Nanobody substitutions against ATP synthase subunit delta

The target is the delta subunit of ATP synthase from Cyanobacteriota. Its binding site combines charged and nonpolar side chains on helices with neighbouring strand residues.

Target sequence: MTSTSQLFDPYAEALMAIAREQGLEDRFGEDAALFRSTLAASADLRHLLENPTLFSSQKKAVLNQVFGSSVHPLVLNFLNLLVDRNRIAFLDGIADRYQALLRKLRNVVRADVSSAVPLTEAQVQVITEKVKQLTGAAGVEIESQVDADLLGGVIIKVGSQVLDASLRGQLKRISISLAA

Starting nanobody sequence: QVQLVESGGGLVQAGGSLRLSCAASGLTSYIRATAWFRRAPGKEREFVAAIKKYPGLEYYADSVKGRFTISRDHAKNTVSLQMNSLRPEDTAVYYCAASSNSDIRDLRNPDSYDYWGQGTRVTVSA

Folding the sequences together gives this model.
Amino acid sequence: MTSTSQLFDPYAEALMAIAREQGLEDRFGEDAALFRSTLAASADLRHLLENPTLFSSQKKAVLNQVFGSSVHPLVLNFLNLLVDRNRIAFLDGIADRYQALLRKLRNVVRADVSSAVPLTEAQVQVITEKVKQLTGAAGVEIESQVDADLLGGVIIKVGSQVLDASLRGQLKRISISLAA
Amino acid sequence: QVQLVESGGGLVQAGGSLRLSCAASGLTSYIRATAWFRRAPGKEREFVAAIKKYPGLEYYADSVKGRFTISRDHAKNTVSLQMNSLRPEDTAVYYCAASSNSDIRDLRNPDSYDYWGQGTRVTVSA
Repeated sequence: MTSTSQLFDPYAEALMAIAREQGLEDRFGEDAALFRSTLAASADLRHLLENPTLFSSQKKAVLNQVFGSSVHPLVLNFLNLLVDRNRIAFLDGIADRYQALLRKLRNVVRADVSSAVPLTEAQVQVITEKVKQLTGAAGVEIESQVDADLLGGVIIKVGSQVLDASLRGQLKRISISLAA
Repeated sequence: QVQLVESGGGLVQAGGSLRLSCAASGLTSYIRATAWFRRAPGKEREFVAAIKKYPGLEYYADSVKGRFTISRDHAKNTVSLQMNSLRPEDTAVYYCAASSNSDIRDLRNPDSYDYWGQGTRVTVSA
């Protein structure tokens, strides 16, 4: 069984190769981020693109309507190629893999942040500076989500490292200590 | 078309802090990079800081590294410049600039930017 990275790598690497030839690595990264956010926000779009009974022309028409005025023309051509190869269902994974390639190229790390309430701009800056200090990276890409079950504070994940500064985590550690 | 409006300038004593904001309006989805430049009386515009839309890398002039921080709020279409440990030599008019160019290669060069604000004055007294 092939790992998910092996499934996505050829397409993400092809997209990066086109981007590098054209000097558009960062622009294609913007477009990949747009794919992921748009797919995350629309279950209808995801289901439509995954539907095996729709013709390629119908899927391409939808992709053009959704992305045609916002993404680079070469990226739109790449989307059409994915439809022709029956790989458009992998778009989110391919985009994620492209973003990982770009982060490596630019010495940028990804930080996944969970918080009880939406982060403020000031909090994002503090987290960014802390992660830069811990990793030595040139920049930080923060992916944030709200998890009210944290009760307060934040959880920051960078690679395999986890910093749990949530109230939920503090209460759990106290509970474990008392049960010992 | 993109319009840029700076705010947050003013008078501050040496060692103090100010936060500048650059609000963008119009066709803002096409902005690929935003920068701050400054012009002291009798001098050329000089680069202060820039931030790219993606992957969000920050660039600073050597004279401001460690004292100034550029940041972007995507939801508000604003770019901010936090200026700490201000010195009298930081006195200048500060301009926000933006580029829609997909191939921007020199973020420090004013010619890389298509849109400019009117400027906001910062005065740092001794």

Residues are numbered sequentially along each chain, not by an antibody scheme. All structures and outcomes here are computed predictions that no experiment has verified.

The binder's loops CDR1, CDR2 and CDR3 gather around target Asp26, Arg27 and Glu30, while its framework reaches target Glu121 and Gln125. Each mutant is built from and compared with the current lead, initially the starting nanobody.

1. What does p.Tyr54Gln do in CDR2? Prediction: The substitution is expected to be harmful and is not kept. Binder Tyr54 rests against target Gly29, Glu30 and Leu102 and hydrogen-bonds to Gln99. With glutamine, no reliable complex emerges, perhaps because a flexible, polar side chain cannot supply the same nonpolar packing.

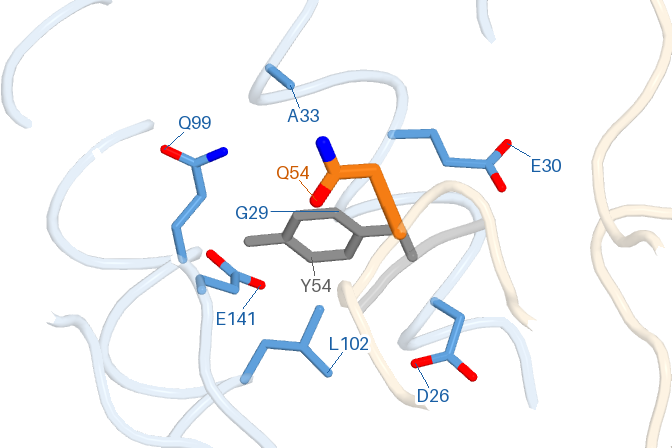
Binder p.Tyr54Gln is shown with the old side chain gray, the new one orange, and target residues including Glu30, Gln99 and Leu102 blue. Dashes in these pictures mark polar contacts in a single prediction; some don't hold up in repeat predictions, and the text doesn't count them.

2. How does p.Tyr30Asp fare in CDR1? Prediction: It is predicted to be highly advantageous, and this mutant becomes the current lead. Neither side chain touches the target consistently, so direct contacts do not explain the gain. Elsewhere, binder Ser102 moves its hydrogen bond from target Arg27 to Glu30 and settles against Asp26, while binder Asp103 meets target Gly23. Binder Arg32 and Lys53 stop packing against target Arg27 and Glu30, respectively.

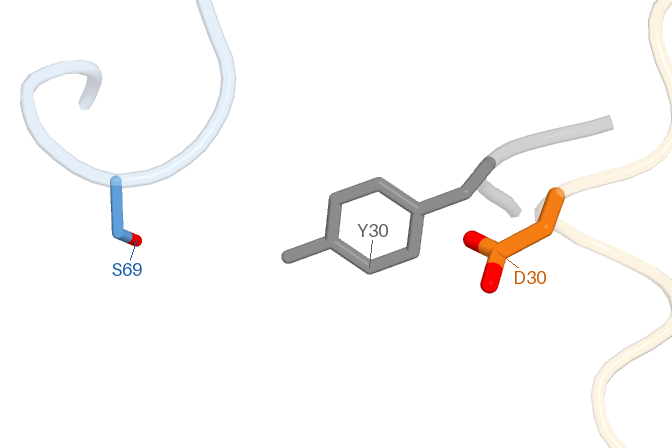
Binder p.Tyr30Asp appears with target Ser69.

3. What if CDR2 takes p.Tyr54Phe and p.Leu57Met together? Prediction: The pair is predicted to be very damaging, so the current lead stays. Phenylalanine lacks the hydroxyl available to bond with target Gln99, and flexible methionine replaces a branched leucine lying against target Arg106, Val108 and Ala138. Both substitutions look conservative, yet the binder's placement becomes uncertain, and either could be responsible.

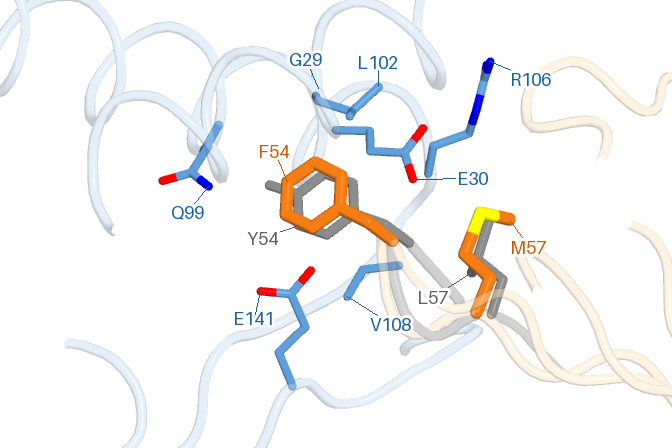
Binder p.Tyr54Phe and p.Leu57Met are drawn with target Gln99, Leu102, Arg106 and Val108.

4. What follows from p.Lys52Ser with p.Tyr54Val? Prediction: A strongly harmful effect is expected, and neither is retained. Serine cannot reproduce the salt bridge from binder Lys52 to target Asp26, and valine has far less reach than tyrosine toward target Glu30 and Leu102. Either CDR2 loss might explain why no dependable arrangement results.

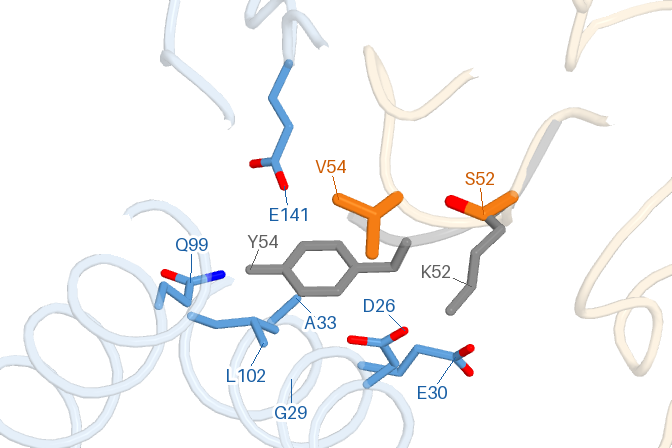
Binder p.Lys52Ser and p.Tyr54Val are overlaid on the earlier pose with target Asp26, Glu30 and Leu102.

5. How does CDR2 respond to p.Gly56Phe and p.Leu57Gln? Prediction: This combination is predicted to be severely damaging and is dropped. Binder Gly56 only grazes target Gly139 and Val140, while binder Leu57 leans on target Arg106, Val108 and Ala138. The mutant cannot be placed reliably, possibly because of added bulk, a weaker nonpolar contact, or both.

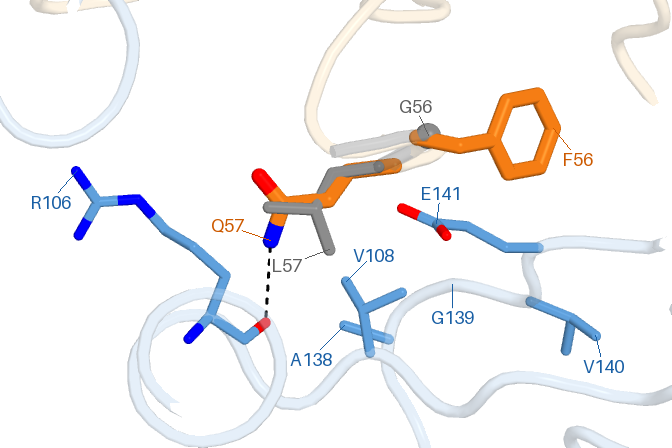
Binder p.Gly56Phe and p.Leu57Gln appear with target Arg106, Val108, Gly139 and Val140.

6. What is the effect of p.Arg32Leu in CDR1? Prediction: It is expected to be very harmful, and arginine stays. Binder Arg32 lies near the like-charged target Arg27 but forms a salt bridge with target Glu30. Leucine removes both repulsion and attraction and yields no convincing complex, suggesting that the bridge matters more.

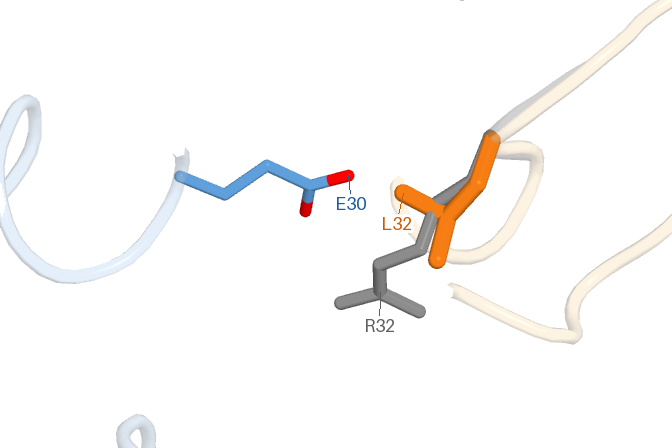
Binder p.Arg32Leu is superimposed on the earlier pose with target Glu30.

7. What happens with p.Gly56Trp alone? Prediction: The substitution is predicted to be damaging, so glycine remains. Despite its size, tryptophan merely brushes target Val108, Gly139 and Val140, and binder Ser102 loses its packing against target Asp26. The ring may restrict CDR2 while offering little contact in return.

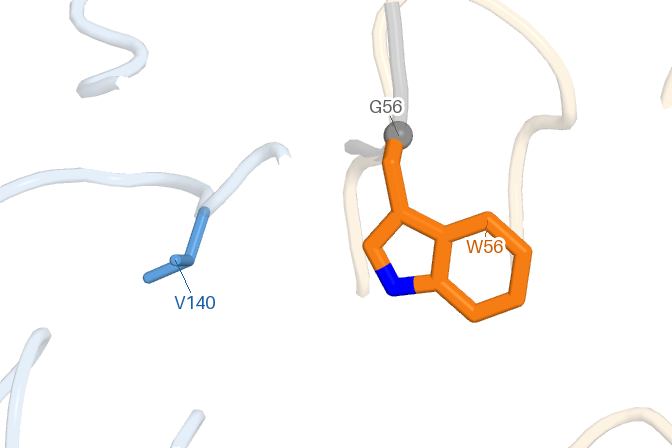
Binder p.Gly56Trp is shown with target Val140.

8. What about the neighbouring substitution p.Pro55Asn? Prediction: It is predicted to be strongly harmful and is set aside. Binder Pro55 sits against target Asp26 and Arg106, whereas the asparagine mutant has no well-defined placement. Proline's ring probably helps shape CDR2 as well as providing a compact packing surface.

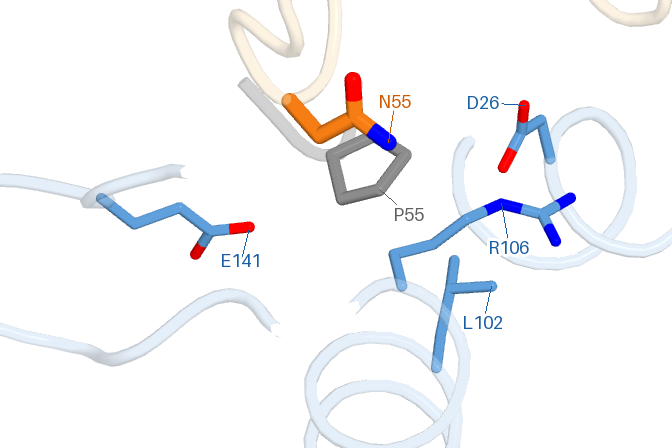
Binder p.Pro55Asn appears with target Asp26, Leu102, Arg106 and Glu141.

9. How do p.Lys52Arg in CDR2 and p.Ser102Arg in CDR3 fare? Prediction: Together they are expected to be very damaging, leaving the current lead unchanged. Binder Lys52 pairs with target Asp26, and binder Ser102 fits against target Asp26 and Arg27 while hydrogen-bonding to Glu30. The mutant's position is unresolved. Arginine preserves the charge at 52 but alters its geometry, and at 102 it may repel target Arg27.

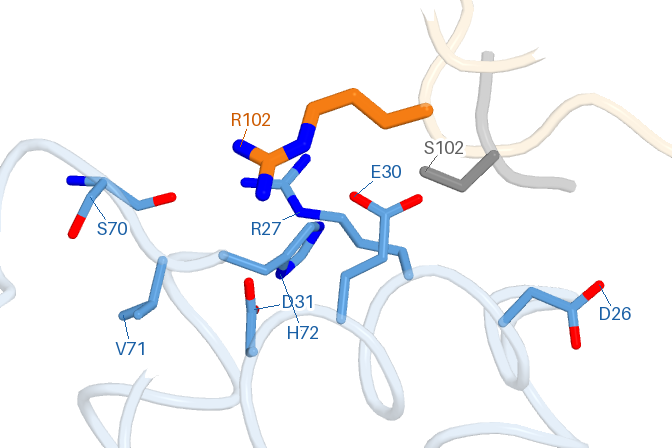
Binder p.Ser102Arg is laid onto the earlier pose with target Asp26, Arg27 and Glu30.

10. What comes of combining p.Lys52Ser and p.Leu57His? Prediction: The result is predicted to be severely harmful, and both are discarded. Serine removes the charge facing target Asp26, and histidine brings a polar ring where leucine meets target Arg106, Val108 and Ala138. No trustworthy complex results, and the effects of these CDR2 substitutions cannot be separated.

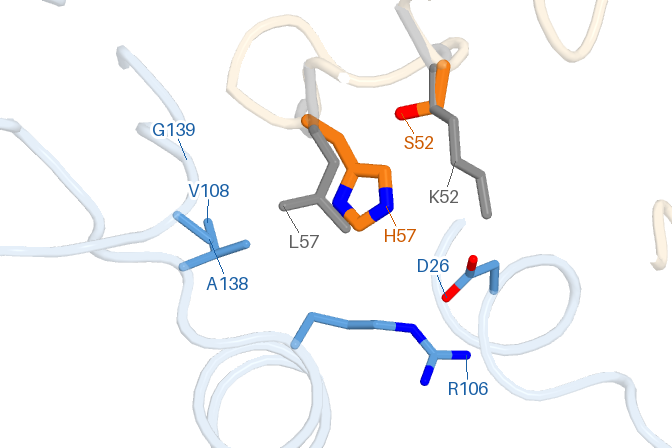
Binder p.Lys52Ser and p.Leu57His are overlaid on the earlier pose with target Asp26, Arg106 and Val108.

11. What do p.Tyr54Leu in CDR2 and p.Ser100Thr in CDR3 do? Prediction: They are predicted to be helpful, and both enter the current lead. The binder shifts, with its Leu54 against target Asp26, Gly29 and Glu30, giving up tyrosine's contacts with Gln99 and Leu102. Binder Arg32 and Lys53 regain their packing against target Arg27 and Glu30. Binder Pro55 moves from target Asp26 and Arg106 to Glu141, and binder Leu57 leaves target Val108. Leucine may suit this helical surface, but Thr100 could contribute indirectly, although, like serine, it makes no lasting target contact.

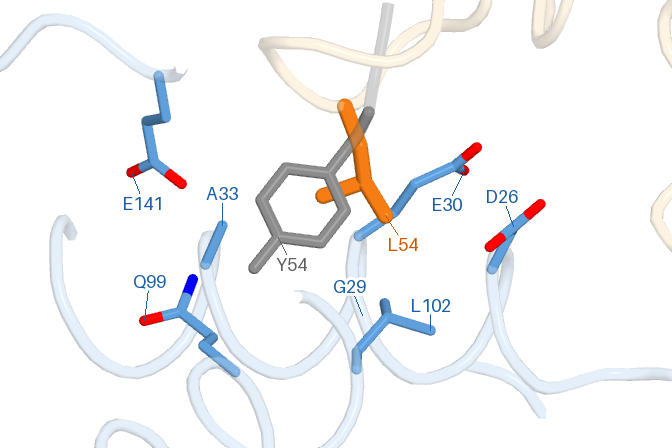
Binder p.Tyr54Leu is drawn with target Asp26, Gly29, Glu30 and Leu102.

12. How does a mutant with p.Leu54Ser and p.Ser102Glu compare? Prediction: These substitutions are expected to be highly damaging and are not carried forward. Serine at 54 removes much of the surface meeting target Asp26, Gly29 and Glu30. Binder Ser102 now hydrogen-bonds to target Arg27, which glutamate could in principle attract, yet no credible arrangement emerges. Lost packing or glutamate's length may outweigh that attraction.

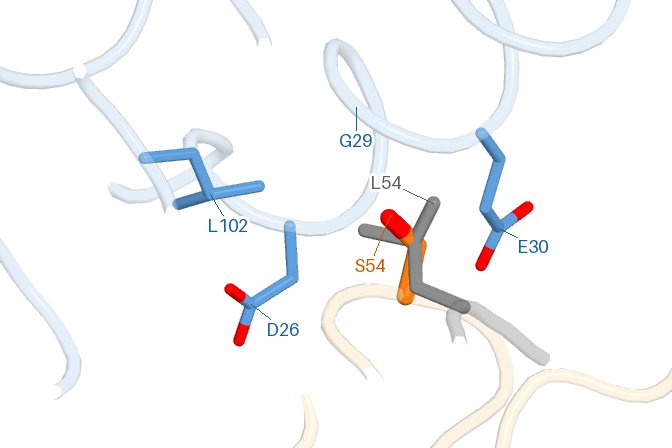
Binder p.Leu54Ser appears with target Asp26, Gly29, Glu30 and Leu102.

13. What if CDR3 carries p.Ser102Asp and p.Asp111Asn? Prediction: The pair is predicted to be advantageous, making this mutant the current lead. Binder Asp102 keeps serine's packing against target Arg27 and replaces the hydrogen bond with a salt bridge. Binder Lys52 loses some packing against target Asp26 but retains its bridge. The new charge pair plausibly explains the gain, since binder position 111 has no persistent target contact before or after, though neither substitution is tested alone.

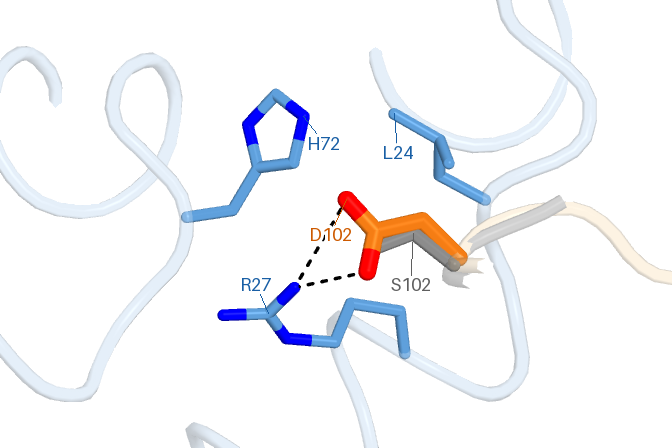
Binder p.Ser102Asp is shown with target Leu24, Arg27 and His72.

14. What does p.Lys52Tyr do in CDR2? Prediction: It is predicted to be very harmful, so lysine stays. A neutral aromatic ring cannot form lysine's salt bridge with target Asp26, and the binder no longer docks convincingly. This single substitution suggests that lysine's charge, slender shape or both are important.

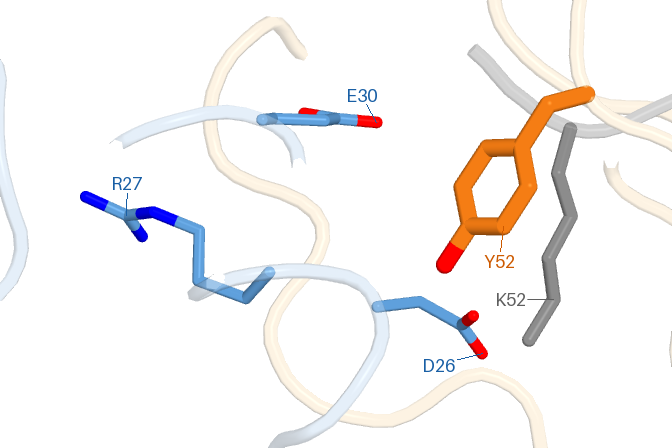
Binder p.Lys52Tyr appears with target Asp26, Arg27 and Glu30.

15. What follows when p.Arg32Glu accompanies p.Asp102Lys? Prediction: A severely damaging effect is expected, and the current lead stands. Binder Arg32 pairs with target Glu30, and binder Asp102 with target Arg27. Reversing these charges probably sets like against like in both places, consistent with the lack of a reliable complex.

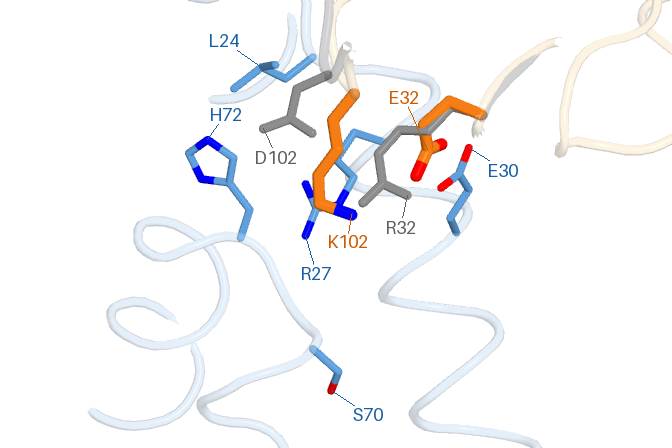
Binder p.Arg32Glu and p.Asp102Lys are superimposed on the earlier pose with target Arg27 and Glu30.

16. How do p.Leu54Val and p.Asp102Arg fare together? Prediction: They are predicted to be strongly harmful, and neither is kept. Shorter valine may not reproduce leucine's fit against target Asp26, Gly29 and Glu30, while arginine replaces the acidic partner of target Arg27 with a like charge. Either could account for the mutant's uncertain placement.

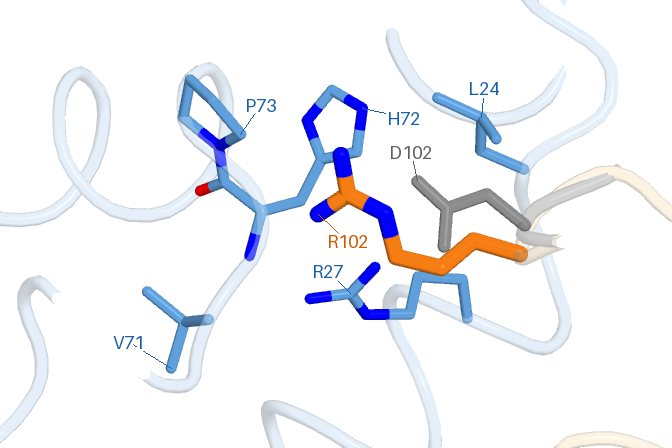
Binder p.Asp102Arg is laid onto the earlier pose with target Leu24, Arg27 and His72.

The best design overall is mutant 13, carrying p.Tyr30Asp, p.Tyr54Leu, p.Ser100Thr, p.Ser102Asp and p.Asp111Asn. Together these are predicted to be highly advantageous relative to the start, and the interface is modelled with confidence.

Final sequence: QVQLVESGGGLVQAGGSLRLSCAASGLTSDIRATAWFRRAPGKEREFVAAIKKLPGLEYYADSVKGRFTISRDHAKNTVSLQMNSLRPEDTAVYYCAASTNDDIRDLRNPNSYDYWGQGTRVTVSA

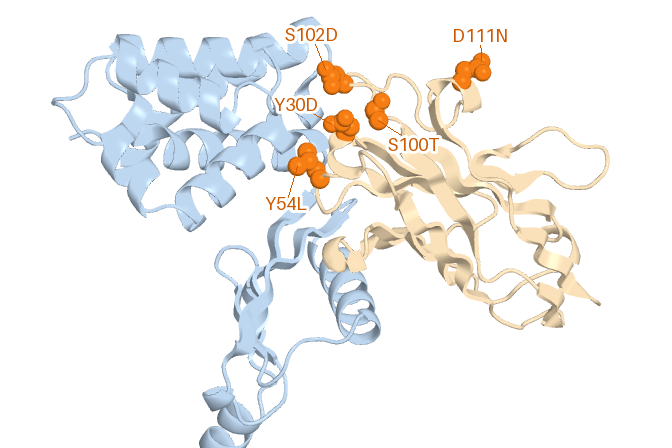
The final complex shows the target in pale blue and the binder in pale orange, with side chains that differ from the start as orange spheres.

For this target, the predictions favor complementary charges: binder Lys52 opposite target Asp26, binder Arg32 opposite target Glu30, and binder Asp102 opposite target Arg27. They also favor compact packing from CDR2, with Leu54 against target Asp26, Gly29 and Glu30, Pro55 against target Glu141, and Leu57 against target Arg106. Aspartate is strongly preferred to tyrosine at binder position 30, despite lacking a steady contact. In the binder's framework, Arg19 and Ser71 engage target Glu121 and Thr69 meets target Gln125, but their importance is untested.

The predictions disfavor removing the positive charge at binder position 32 or 52, replacing Pro55 with asparagine, putting glutamine at 54, or adding bulk at 56. On the less direct evidence of combined substitutions, they also discourage small side chains at 54, polar ones at 57 and a positive charge at 102.